Student: Which residue stands out at this site?

Tutor: A tryptophan, on a largely helical, hydrophobic face of the target, a Barstar family protein from bacteria. All structures and outcomes here are computed, with nothing measured in a lab.

Student: The target sequence is MKSKASKHTRYVIDASKITDKQSLLSCIQVAFFPHLNECAKNLDAFWDELNSLRNGKILIKNAQILLNTKDDFAQNMLTFLNALKDEGWKIKFKEAKDA

The starting minibinder is DDDDELEKRINTLSSLAKQIKDMANAGGNASEIKRKIRELKKKIQEFMKKNRHKLSEDQLQRLRQLKFFLFFIYLFVIIFNESSSSQ

Modelled complex:
Amino acid sequence: MKSKASKHTRYVIDASKITDKQSLLSCIQVAFFPHLNECAKNLDAFWDELNSLRNGKILIKNAQILLNTKDDFAQNMLTFLNALKDEGWKIKFKEAKDA
Amino acid sequence: DDDDELEKRINTLSSLAKQIKDMANAGGNASEIKRKIRELKKKIQEFMKKNRHKLSEDQLQRLRQLKFFLFFIYLFVIIFNESSSSQ
């Protein structure tokens, strides 16, 4: 009974939790590899899980933080997301209204 | 055979990504690793553009996964391998 869910993978990144380079890395790990521990410090775990990564949609919640800040970590994240968009990923930015 | 050549090239690109992973895990020089990442990403992008019509969906997915992983290595290197703190 998983025909529709198995065809689409949806990843959610909450930009409000990205405050520095470390939290950016953790946020990506939680979004794409939620079954891993949050403190993976080596790349072997990510390499081993890479073949499970599928084409999908990435929803960026509170996106105004990434779109409006000039901090290096946000620019690196936007560069990454734009590169994925060029590779056929669907990226949706959702801004919060209260800011 | 074209399929054999494409598969061999993809395996080479994958092996290069793995070597960069090993350098990053070992605490290698961040600037050198970033350079290798940029070079490999370019090679993958050019390979995909030139062979787009011949690559299977599985092969394309593997190449996308490699490009995605190179970004992880880049972030890892910024966070853990740089010799000086961000100011």

How do they meet?

Tutor: That tryptophan, the target's W47, lies between the binder's helices 1 and 3. Helix 3 lays a row of phenylalanines along the target, with salt bridges around the edges. We compare each variant with the template, the best design so far.

Student: Is binding worse or better with F71L?

Tutor: Better, by prediction. On helix 3, phenylalanine reaches only the target's F80, while leucine also reaches A83 and L84, perhaps because a branched chain fits there better than a flat ring. Binder K41 and Q45 also gain polar bonds to the target's E87. F71L enters the template.

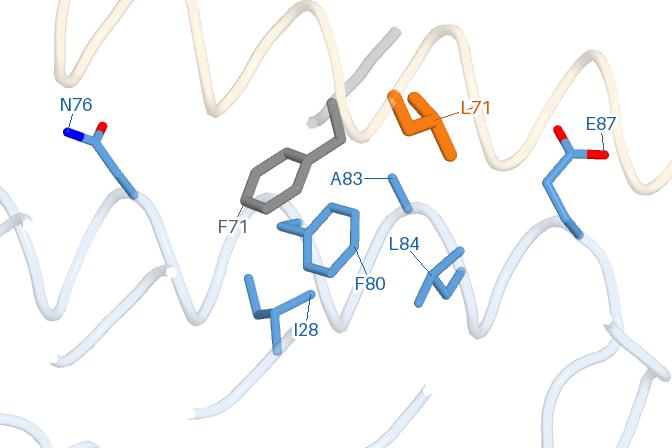
F71L by the target's F80, A83 and L84, with the old side chain gray, the new orange and target residues blue. Here and below, any dashes link polar atoms that lie close in one sampled model; the discussion ignores those that don't recur across predictions.

Student: Does S84P bind more tightly or more loosely?

Tutor: About as well, in the model. Neither serine nor proline in this binder loop makes lasting contact with the target. We keep serine.

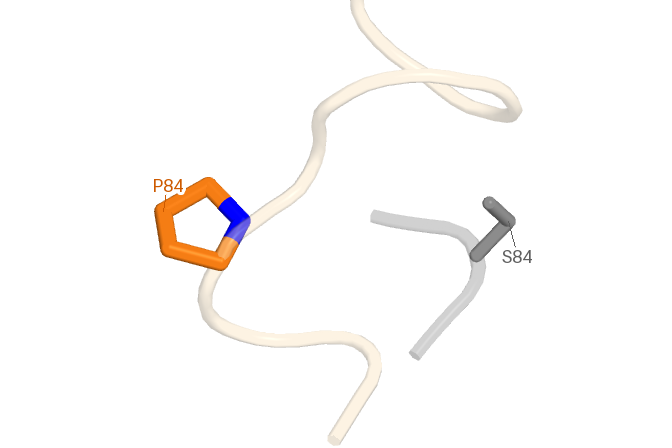
S84P, with the old binder overlaid on the new pose and no target residue close enough to draw.

Student: R9K: good idea or bad?

Tutor: Neither; predicted binding holds steady. This helix 1 position stays positive and stays off the interface, so the template is unchanged.

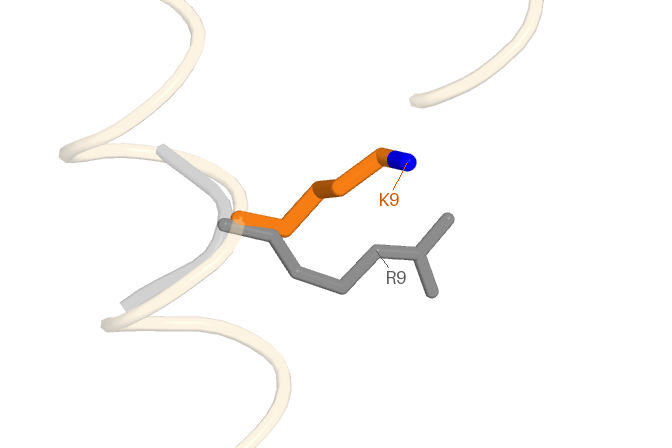
R9K, with no target residue near enough to show.

Student: Sort N11A/S14R/I78A: stronger, weaker or no change?

Tutor: Stronger, as computed. On helix 1, serine 14 only grazes the target's W47, whereas arginine rests against it, and binder A17 joins in. Position 11 remains out of contact, and 78, on helix 3, still just brushes the target's N76. Covering the tryptophan may help, but no single mutation can take the credit. All three carry forward.

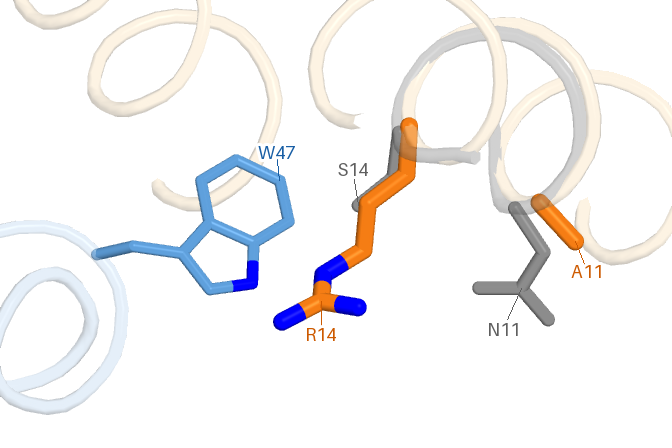
S14R and N11A, with the target's W47.

Student: Is R64S worse or better?

Tutor: Neither, by prediction. Shortening this helix 3 side chain gives up most of its contact with the target's N55, while binder S83 gains a hydrogen bond to the target's K21. The loss seems affordable, but arginine stays.

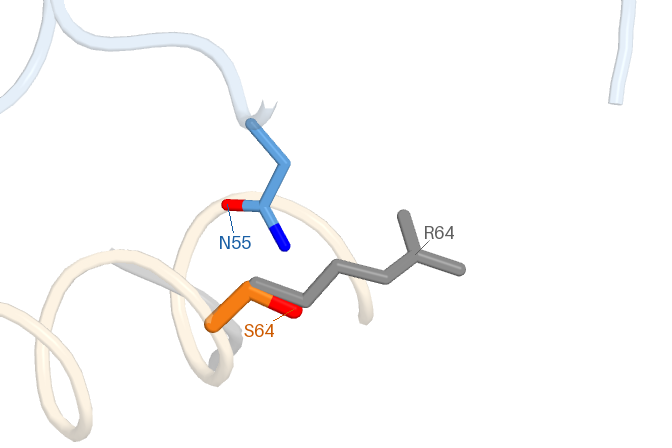
R64S beside the target's N55.

Student: Does F76Y tighten or loosen binding?

Tutor: Modelled binding is about the same. The helix 3 ring keeps the target's L25 and L43 but leaves N42, and binder I79 loses its backbone hydrogen bond to the target's K21. The added hydroxyl brings no evident benefit, so we keep phenylalanine.

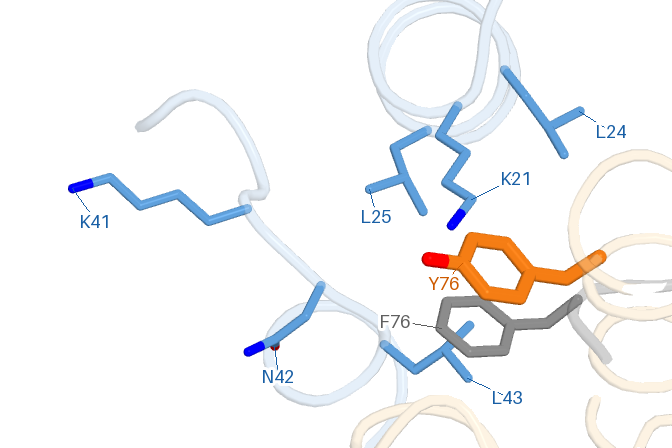
F76Y near the target's L25, N42 and L43.

Student: Is F68E/I79W/F80L a good idea?

Tutor: A bad one; predicted binding drops. All three are on helix 3. Binder F68 nestles among the target's F32, F33, L53, F80, L84 and W89, and glutamate retains only L53, though binder F72 takes over some contacts. W79 spreads toward the target's I18, T19, D20 and F73 but loses the backbone bond. L80 gives up the target's Q22 and L25 and scarcely reaches K21. A charge in a greasy pocket is a likely culprit, though it isn't isolated. We drop all three.

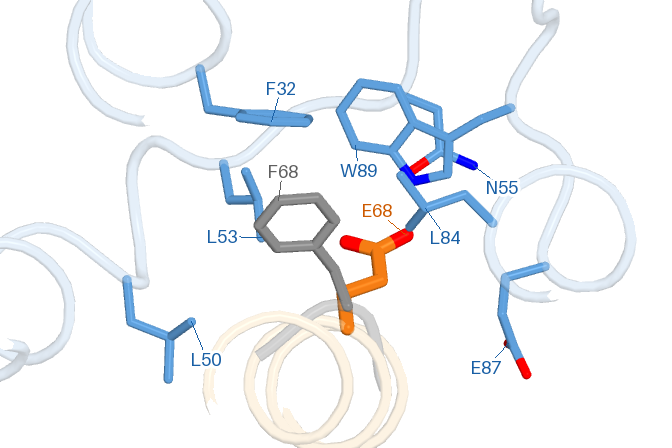
F68E amid the target's F32, L53, L84 and W89.

Student: Stronger, weaker or no change for A17L?

Tutor: No predicted change. Both side chains touch the target's W47 from helix 1, and binder L66 loses its contact with that ring, so the extra bulk may just trade one contact for another. Alanine stays.

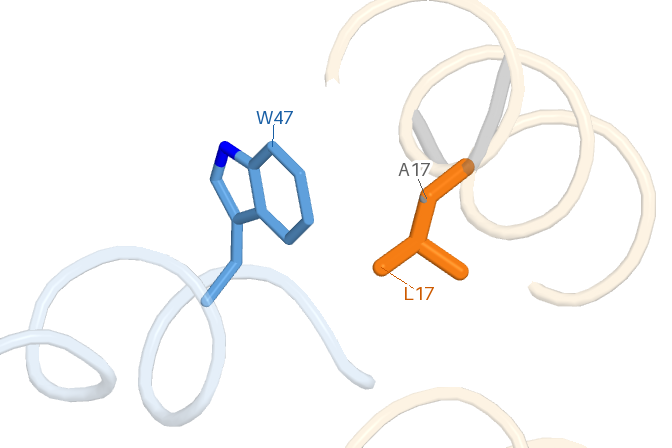
A17L next to the target's W47.

Student: Worse or better with Q61G?

Tutor: Unchanged, in the model. Glycine removes a helix 3 contact with the target's R54, suggesting that this loop contact contributes little. The template keeps glutamine.

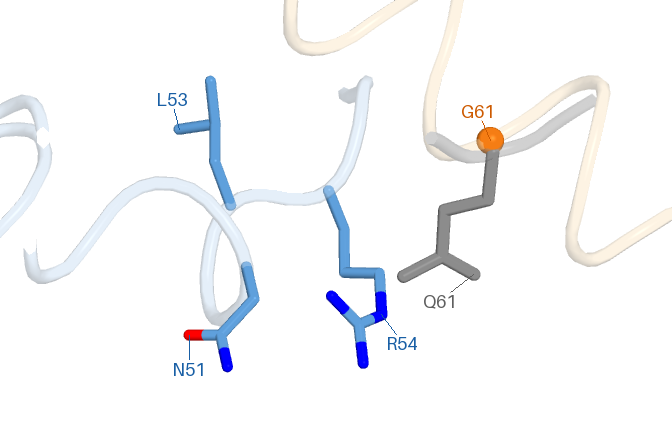
Q61G near the target's L53 and R54.

Student: Does I79L bind more tightly or more loosely?

Tutor: More tightly, by prediction. Late in helix 3, leucine keeps the backbone bond to the target's K21 and the contacts with K21 and L24, and adds F73. Branching farther from the backbone probably helps it reach that ring. I79L joins the template.

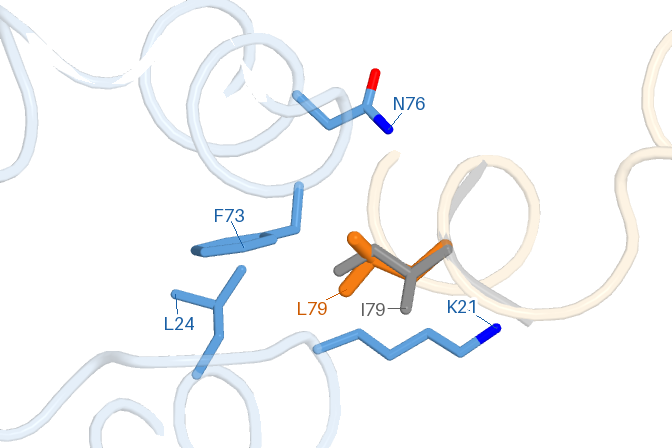
I79L with the target's K21, L24 and F73.

Student: R14A/L75V/F76I: good idea or bad?

Tutor: Bad; computed affinity falls. Alanine 14 nearly lets go of the target's W47. On helix 3, valine 75 keeps the target's F80 but loses N76 and M77, and isoleucine 76 trades L43 for L25. All three side chains shrink, plausibly loosening the fit, but their effects can't be separated. None is kept.

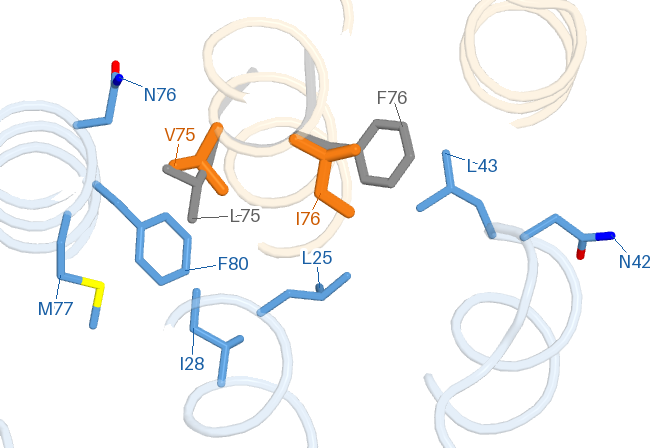
L75V and F76I by the target's L25, L43, N76, M77 and F80.

Student: Which bin does R14V go in?

Tutor: No change is predicted. Valine also lies against the target's W47, so position 14 apparently needs no positive charge, and nonpolar contact may suffice. Arginine remains.

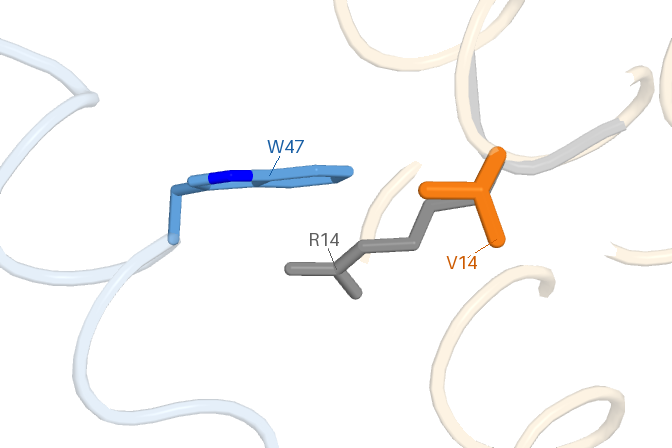
R14V against the target's W47.

Student: Is binding worse or better with K21W?

Tutor: Worse, as modelled. From helix 1, the binder's lysine lies along the target's L43 and W47 and forms a salt bridge with D44. Tryptophan keeps L43 and finds A40, but loses both W47 and the bridge, and binder A17 slips off W47 too. Lysine probably suits this spot because it offers a hydrocarbon stem and a charged tip. It stays.

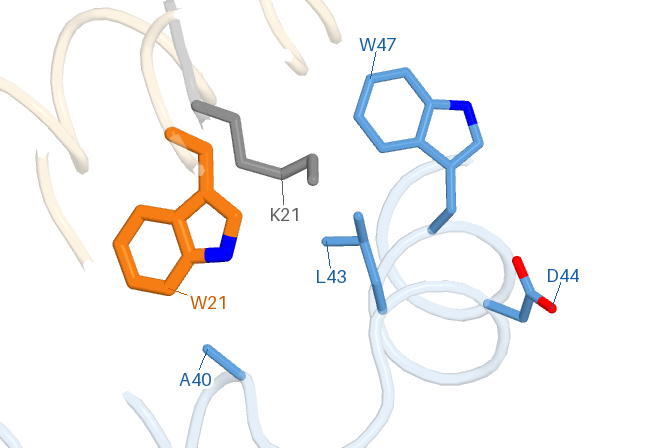
K21W among the target's A40, L43, D44 and W47.

Student: Tighter or looser with Q45E/L75F/F80Y?

Tutor: Looser, by prediction. On helix 2, glutamate 45 replaces a hydrogen bond to the target's E87 with a negative charge facing another. Phenylalanine 75 adds the target's L24 and I28, while tyrosine 80 keeps L25 but loses K21. Repulsion or crowding could explain the drop, but neither is tested alone. The template stands.

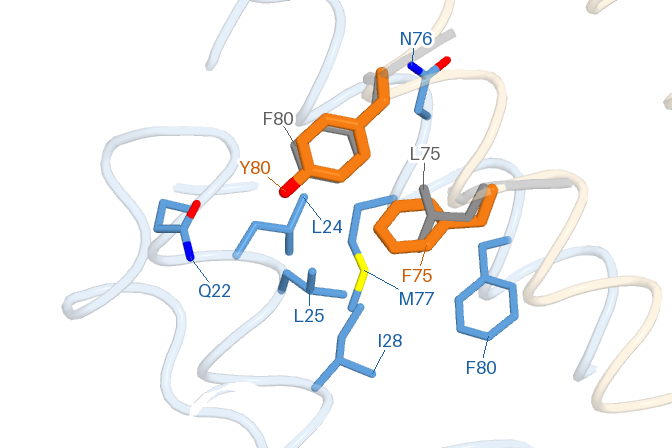
L75F and F80Y with the target's L24, L25, I28 and F80.

Student: Is K18E a good idea or a bad one?

Tutor: Neither; expected binding holds. Both residues touch the target's W47 from helix 1, so the stem seems to matter more than the charge. We keep lysine.

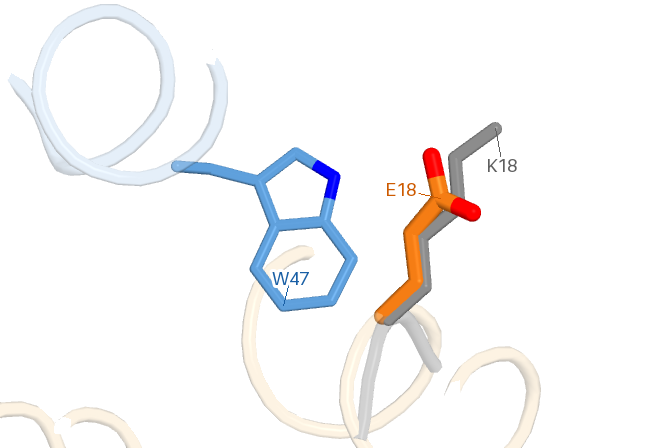
K18E alongside the target's W47.

Student: Stronger, weaker or no change for A17V?

Tutor: No computed change. Valine meets the target's W47 as alanine and leucine do. Elsewhere, binder K41 settles against the target's E87 and binder F68 loses F33. Extra size at 17 seems unnecessary, so alanine stays.

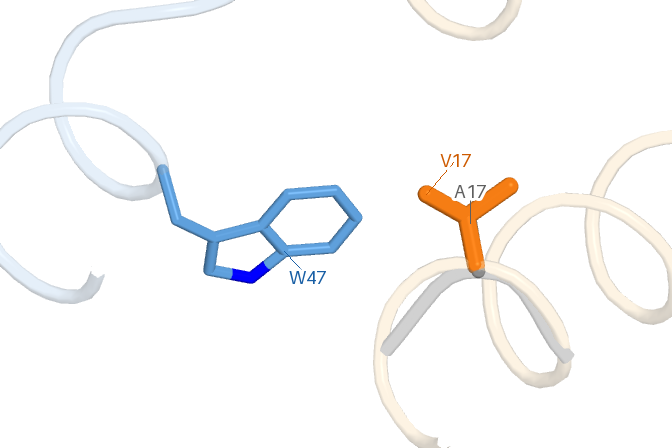
A17V beside the target's W47.

Student: Worse or better with L79E?

Tutor: Far worse, by prediction. Glutamate keeps leucine's contacts and even adds a hydrogen bond to the target's N76, while binder N25 and R64 lose touch with the target's L43 and N55. The contacts alone don't explain so large a drop. Pressing a charge against the target's L24 and F73 probably costs more in lost hydration than the new bond repays. Leucine stays.

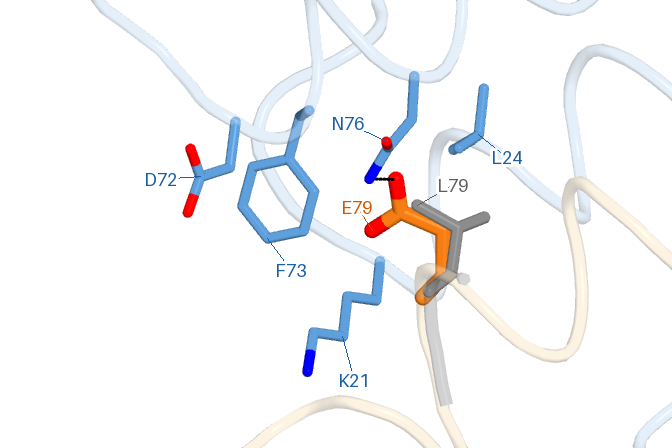
L79E by the target's K21, L24, F73 and N76.

Student: Which design comes out best?

Tutor: The one carrying N11A/S14R/F71L/I78A/I79L, predicted to bind far better than the start, with a confidently modelled interface. Its sequence is DDDDELEKRIATLRSLAKQIKDMANAGGNASEIKRKIRELKKKIQEFMKKNRHKLSEDQLQRLRQLKFFLLFIYLFVALFNESSSSQ

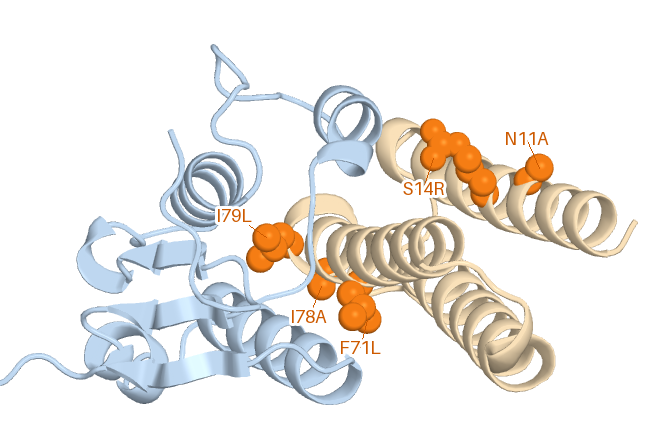
The final complex, with the target pale blue, the binder pale orange and side chains that differ from the start as orange spheres.

Student: What does this target want from a binder?

Tutor: The predictions favor a nonpolar helix 3 face, with leucine at 71 against the target's F80, A83 and L84, and leucine at 79 against L24 and F73. Binder F68, F69, F72, L75, F76 and F80 fill out that face, though their individual contributions are less certain.

Around the target's W47, they favor hydrocarbon contact from binder positions 14, 17 and 18, with latitude in side chain. Binder position 21 is better as lysine, paired with the target's D44, than as tryptophan. In the modelled complex, binder K41, Q45 and K67 supply positive or hydrogen-bonding partners for the target's E87.

Above all, the predictions argue against glutamate at binder position 79. On evidence from combined mutations only, they also discourage glutamate at 45 or 68, and shrinking 14, 75 and 76 together.